Designing a minibinder for a LytTR family transcriptional regulator

The target, a LytTR family transcriptional regulator from Spirosoma validum, or possibly one domain of it: MDTINLPGFSRPILLNDILWLKGEATYTRIYYKDGSYAMVTKPLNYFDQYVVFIRVHRSAIVNSMYVHGIVKDNPRSMKLQLSTGDLIGVSRVYHQLISDMFSSK

The starting binder, 87 residues long: QKKKKKEELIKEYKFYINEYAKLAKYYYKVKALLAAAIAEEKKKDHKKKSKKHIKRLSEFMRMYRRKYKKAQKLYKKYKRLLKEALQ

Predicted complex (target, then binder):
Amino acid sequence: MDTINLPGFSRPILLNDILWLKGEATYTRIYYKDGSYAMVTKPLNYFDQYVVFIRVHRSAIVNSMYVHGIVKDNPRSMKLQLSTGDLIGVSRVYHQLISDMFSSK
Amino acid sequence: QKKKKKEELIKEYKFYINEYAKLAKYYYKVKALLAAAIAEEKKKDHKKKSKKHIKRLSEFMRMYRRKYKKAQKLYKKYKRLLKEALQ
Repeated sequence: MDTINLPGFSRPILLNDILWLKGEATYTRIYYKDGSYAMVTKPLNYFDQYVVFIRVHRSAIVNSMYVHGIVKDNPRSMKLQLSTGDLIGVSRVYHQLISDMFSSK
Repeated sequence: QKKKKKEELIKEYKFYINEYAKLAKYYYKVKALLAAAIAEEKKKDHKKKSKKHIKRLSEFMRMYRRKYKKAQKLYKKYKRLLKEALQ
């Protein structure tokens, strides 16, 4: 059971509770599976150290455990669909890597 | 009950093995992409290359190298746990 210790939290947060992370300047917004969120005074790249978190955009990290699939609106656009139905945009530099990772068959 | 819990552990271990294999492959490719970007920047004429850009790319490359190594370690851990659980 993997956890993370963050400023402003009295107890470690379960990584499995985190759906995805959005960078907002010097802060990170943590989106939970239940639809709630929290703000922490850590930059988004602080969370790159956790193996289950994958960077898909300059301002977005997703929890790989909750990736449902890939949605392509056109050849130049890719989004990850999370288990909750949320759609997270993928930067073009990551398109091939994300396709290799989540559409392997 | 012991059998049911053991079967749940085996399913969990198989899931993590697959996920960490995917993550290791992804992180290795991102690290390789960053290494190529650094090499390209270093080839530029002295007037055009940015030492600050190279430093930033190098920091990211080292970070993804660490993520790659951690994913491999976790992959190996769960492969061992699965082998033990099947004995």

The site includes target residues D48 to R55, which run from helix through loop into strand, the loop residues S64 and M65, and a helical stretch from V93 to F102. All structures and outcomes here come from a prediction model, not from measurement, and real binding may differ. Mutations are always in the binder, and the starting design is the current lead as the rounds begin.

1. What does K to G at position 29, in helix 1, do? The starting design has no reliable placement, so K29 has no known partners. Result: Predicted affinity increases, and this becomes the current lead. G29 lies just within reach of target L97. Removing a long, charged side chain probably lets the helix approach this nonpolar spot.

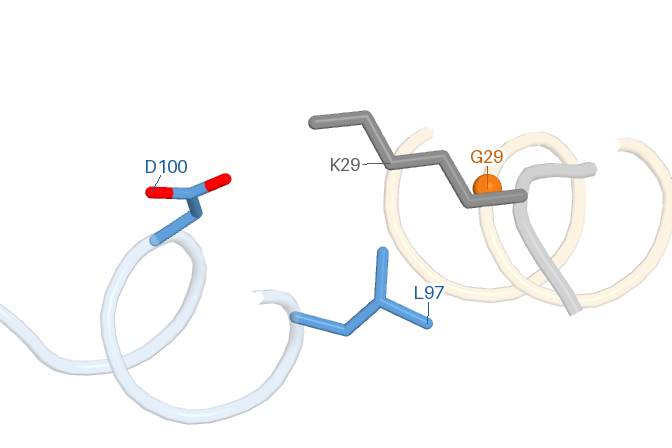
K to G at position 29 near target L97 and D100, with the old side chain gray, the new one orange and target residues blue. The close-ups each come from a single predicted structure, whose polar contacts are dashed; the text counts only contacts that most of the models share.

2. How does K to P at position 67, in helix 2, fare? K67 rests against target D48 and hydrogen-bonds to the backbone of target D48 and F53. Result: The mutation is expected to hurt, and the binder is no longer reliably placed. Proline cannot donate those bonds and may also bend the helix.

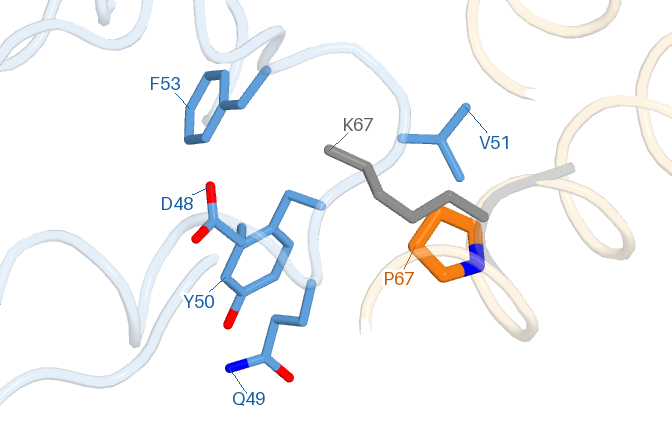
K to P at position 67, overlaid on the earlier design's pose, with target D48, V51 and F53.

3. What follows from Y to D at position 20, in helix 1? Y20 lies against target V51 and V52. Result: Predicted affinity decreases sharply, and no dependable pose remains. A short, charged side chain is probably costly beside these valines.

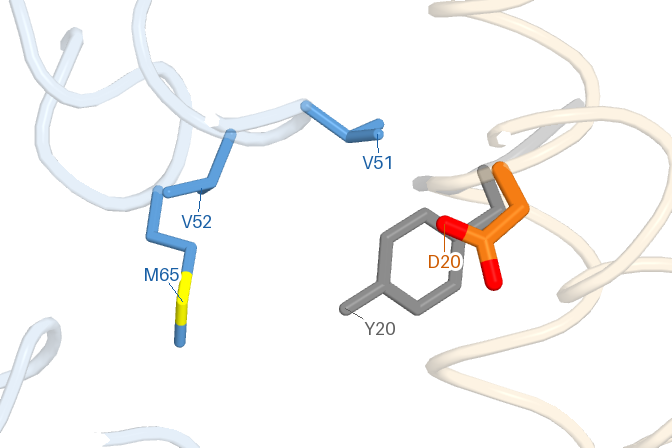
Y to D at position 20, with target V51, V52 and M65.

4. What about L to N at position 23 with K to H at position 70? L23, in helix 1, contacts target V51, V52 and M101. K70, in helix 2, touches target V51 and hydrogen-bonds to the backbone of target Q49. Result: The variant is expected to be a much weaker binder, and its placement is uncertain. Asparagine may suit the nonpolar patch poorly and histidine has less reach than lysine, but their effects cannot be separated.

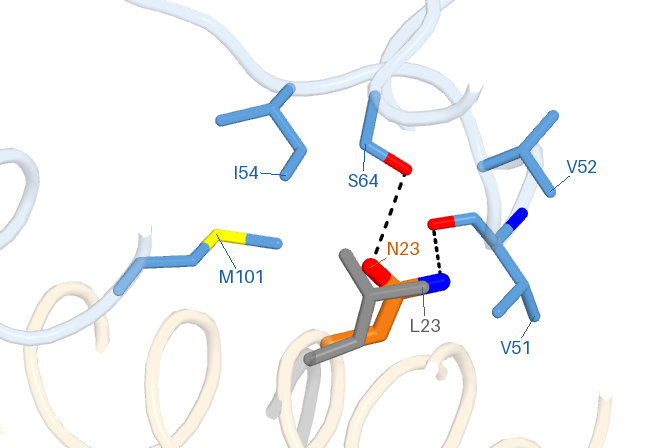
L to N at position 23, with target V51, V52 and M101.

5. What does L to Y at position 33, in helix 1, do? L33 leans on target L97. Result: Predicted affinity is essentially unchanged, and the lead stands. Y33 has no consistent partner, which suggests that this contact contributes little.

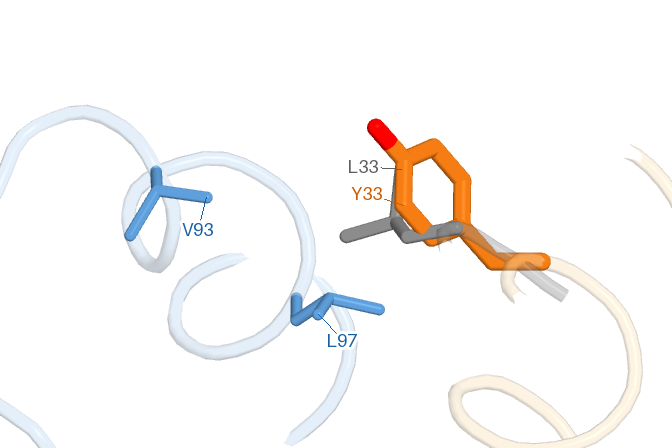
L to Y at position 33, with target V93 and L97.

6. How does E to L at position 19, in helix 1, fare? E19 only grazes target S64 and M65. Result: The mutation is computed to be highly favorable and gives the new lead. L19 settles against both residues, probably because leucine suits the methionine better than a charged group does. Binder K25 now touches target D100 and hydrogen-bonds to its backbone, while binder Y20 loses target V51.

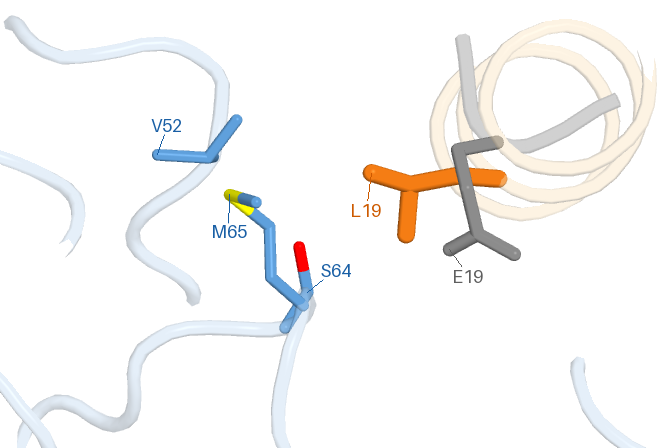
E to L at position 19, with target V52, S64 and M65.

7. What happens with G to F at position 29? G29 makes marginal contact with target L97. Result: Predicted affinity decreases. F29 finds no lasting partner, binder K25 loses target D100, and binder Y26 loses target I98. The ring may hold this part of the helix away from the target.

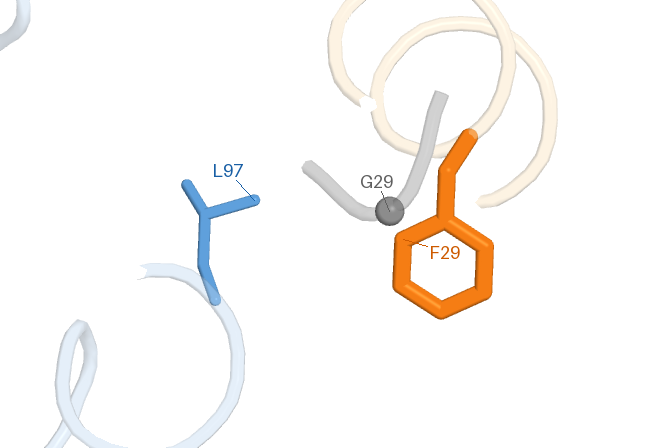
G to F at position 29, with target L97.

8. What about Y to K at position 20 with L to V at position 74? Y20 contacts target V52, and L74, in helix 2, brushes target V51. Result: The pair is expected to hurt badly. K20 has no regular contact, V74 grazes target D2, and the binder shifts. Binder F15 and Y16 move onto target V52, binder L19 trades target S64 and M65 for V51, and binder Y26 leaves target I54. Charge at position 20 is a plausible cause, as in round 3, though this round does not isolate it.

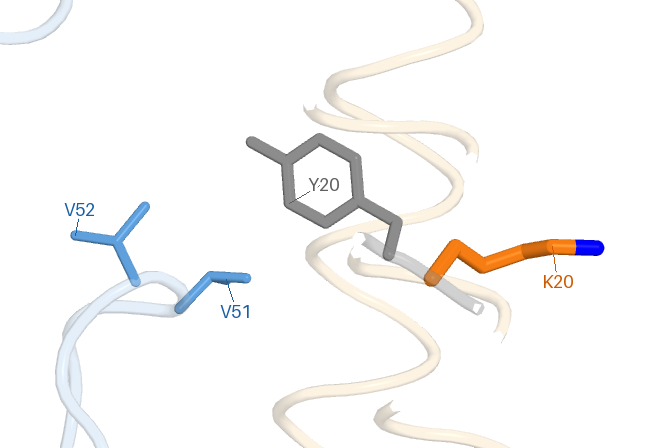
Y to K at position 20, with target V51 and V52.

9. What does V to P at position 30, in helix 1, do? V30 sits against target L97. Result: Predicted affinity decreases greatly. P30 still touches target L97, so the contacts do not explain the drop. Proline may distort the helix.

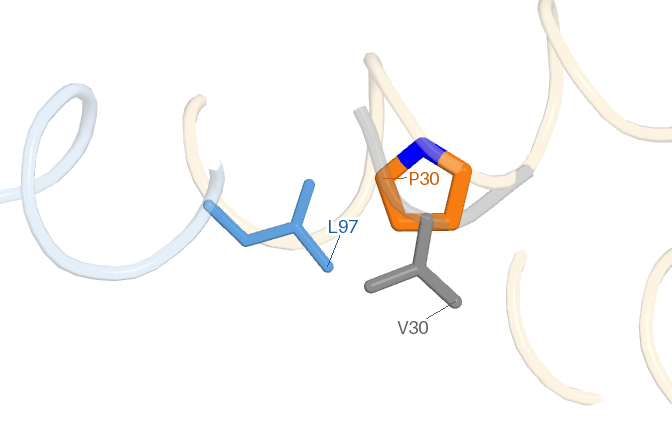
V to P at position 30, with target L97.

10. How does G to W at position 29 fare? G29 is still in faint contact with target L97. Result: The mutation is computed to be unfavorable. W29 gains no stable contact, and the same links to target D100 and I98 disappear as with phenylalanine. Glycine outperforms lysine and both rings, suggesting little room here.

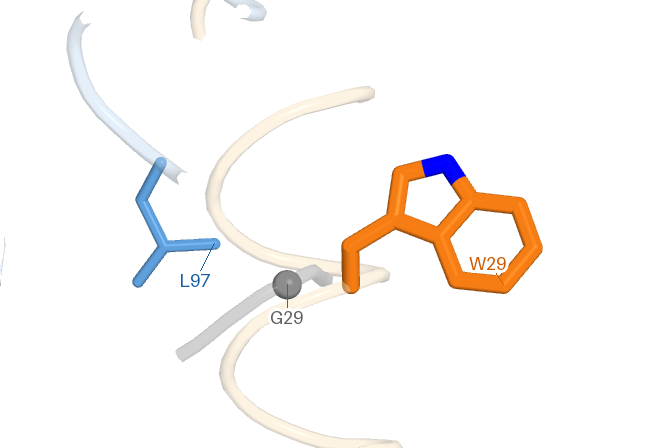
G to W at position 29, with target L97.

11. What follows from F to K at position 15, in helix 1? F15 lies against target M65. Result: The variant is expected to be a weaker binder. K15 keeps no persistent contact, and binder K25 lets go of target D100. An aromatic ring probably suits methionine better than a flexible, charged chain does.

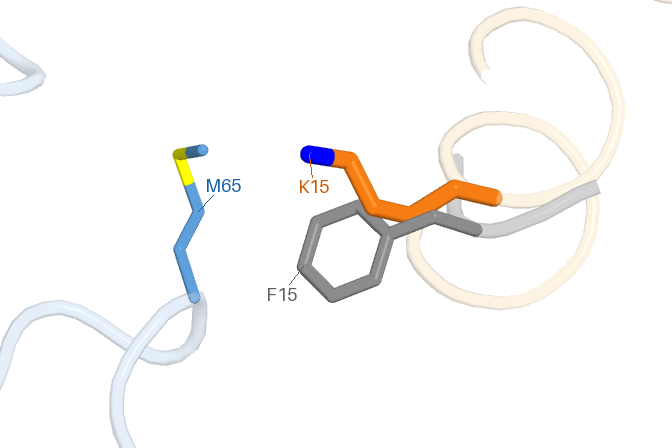
F to K at position 15, with target M65.

12. What does L to W at position 23 do? In the current lead, L23 contacts target M101. Result: Predicted affinity decreases steeply, and the model cannot place the binder with confidence. Tryptophan is probably too bulky. Together with round 4, this suggests that both size and nonpolar character matter here.

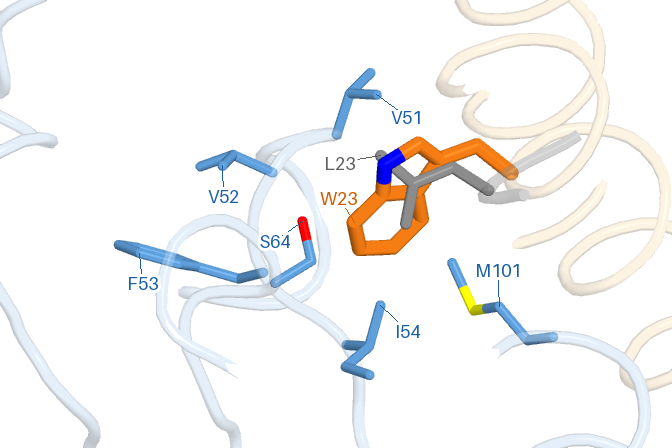
L to W at position 23, with target V51, V52, I54 and M101.

13. What about Y to S at position 26 with V to I at position 30, both in helix 1? Y26 nestles among target I54, L97, I98 and M101 and hydrogen-bonds to the backbone of target R55. V30 touches target L97. Result: The pair is computed to be strongly unfavorable. S26 keeps only target M101, while I30 retains target L97. Binder K25 and Y27 lose their bonds to target D100 and F53, although binder Y20 and L23 gain nonpolar contacts. Emptying the tyrosine's pocket is the likelier cause, but neither mutation is tested alone.

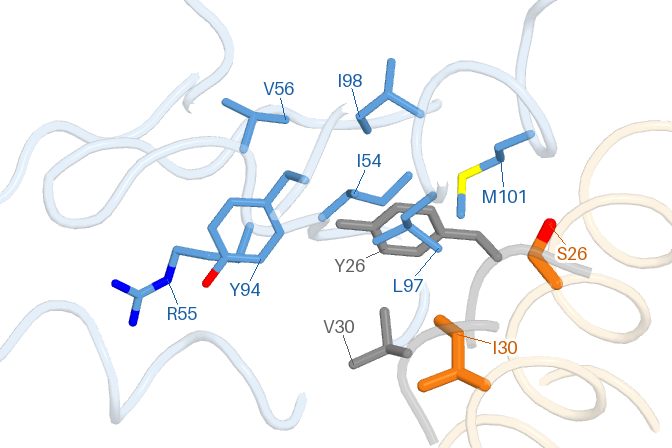
Y to S at position 26 and V to I at position 30, with target I54, R55, L97, I98 and M101.

14. How does F to D at position 60 fare with M to L at position 63, both in helix 2? F60 has no regular target partner, and M63 touches target D48. Result: The pair is expected to help and becomes the current lead. L63 rests against target D48 and Q49, while D60 stays off the interface. Leucine may fit more snugly, or aspartate may suit an exposed position, so neither can take sole credit.

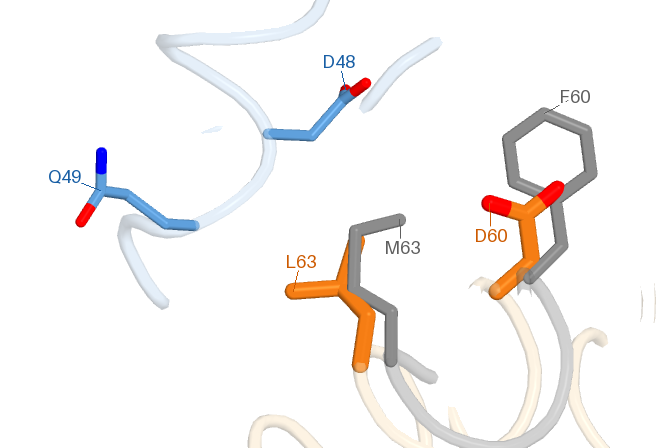
M to L at position 63 and F to D at position 60, with target D48 and Q49.

15. What happens with Y to H at position 20? Y20 rests on target V52. Result: Predicted affinity holds about level, and tyrosine stays. H20 makes no consistent contact, while binder K25 gains a hydrogen bond to target S103. Given the aspartate and lysine variants, avoiding charge may matter more here than touching the valine.

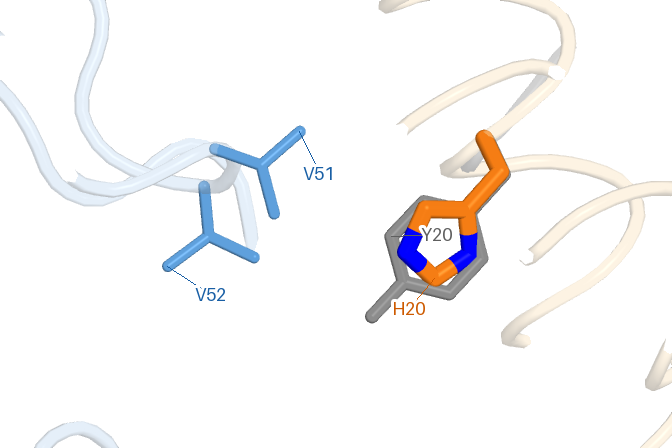
Y to H at position 20, with target V51 and V52.

16. What about Y to L at position 26 with K to G at position 49? Y26 contacts target I54, L97, I98 and M101 and bonds to the backbone of target R55. K49, in a loop, has no steady partner. Result: The pair is computed to be roughly neutral and is not kept. G49 also lacks contacts. L26 retains target I54, L97 and M101 but loses I98 and the hydrogen bond. Compared with serine, this suggests that nonpolar bulk matters more than that bond.

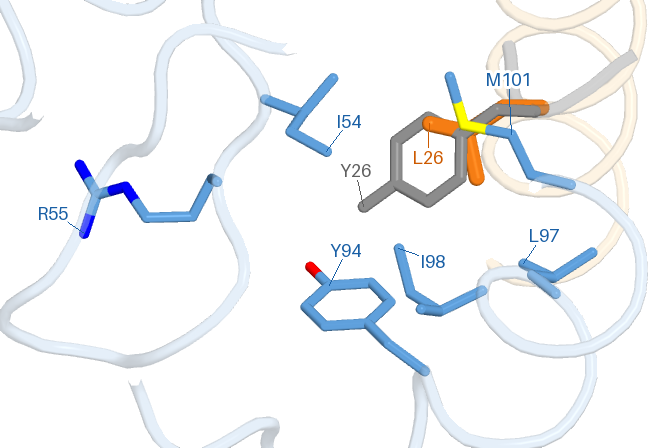
Y to L at position 26, with target I54, R55, L97, I98 and M101.

17. What do R to K at position 56 and L to N at position 74, both in helix 2, do? R56 makes no lasting target contact, and L74 skims target V51. Result: Predicted affinity hardly moves, and the lead is retained. Neither new residue engages the target, so both positions seem peripheral.

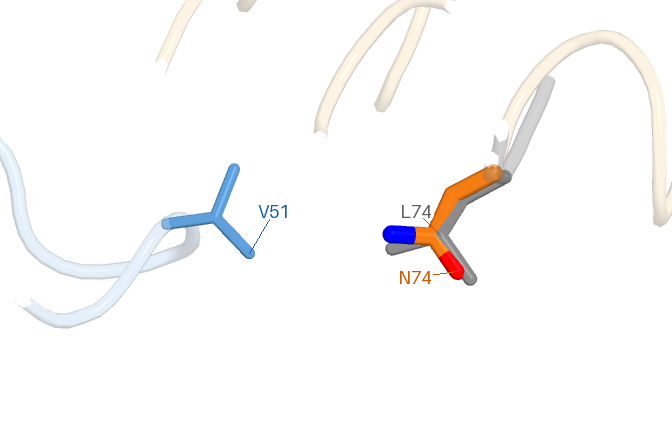
L to N at position 74, with target V51.

The best design comes from round 14 and carries K to G at position 29, E to L at position 19, F to D at position 60 and M to L at position 63. It has a confidently modelled interface and is expected to be a much stronger binder than the start.

Its sequence: QKKKKKEELIKEYKFYINLYAKLAKYYYGVKALLAAAIAEEKKKDHKKKSKKHIKRLSEDMRLYRRKYKKAQKLYKKYKRLLKEALQ

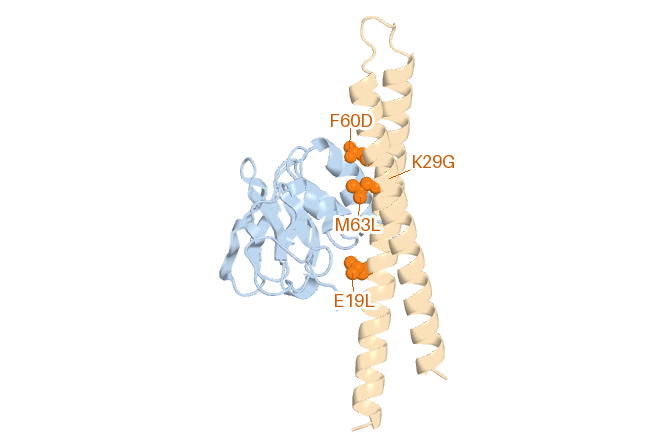
The final complex, with the target pale blue, the binder pale orange and side chains that differ from the start as orange spheres.

For this target, the predictions favor a largely nonpolar face on binder helix 1. That means phenylalanine at 15 and leucine at 19 against target M65, leucine at 23 against target V52 and M101, and a sizeable side chain such as tyrosine or leucine at 26 among target I54, L97 and M101. They favor an uncharged ring at 20 and glycine at 29, near target L97.

Polar contacts in the best model go to the target's backbone: binder K67 bonds to target D48, Y50 and F53, and binder K25 and Y27, neither mutated here, bond to target D100 and to target V51 and F53, respectively. Leucine at 63, beside target D48 and Q49, is favored in combination with aspartate at 60.

The predictions argue against charge at binder positions 15, 19 and 20, tryptophan at 23, large side chains at 29, proline at 30 or 67, and probably small polar residues at 23 or 26.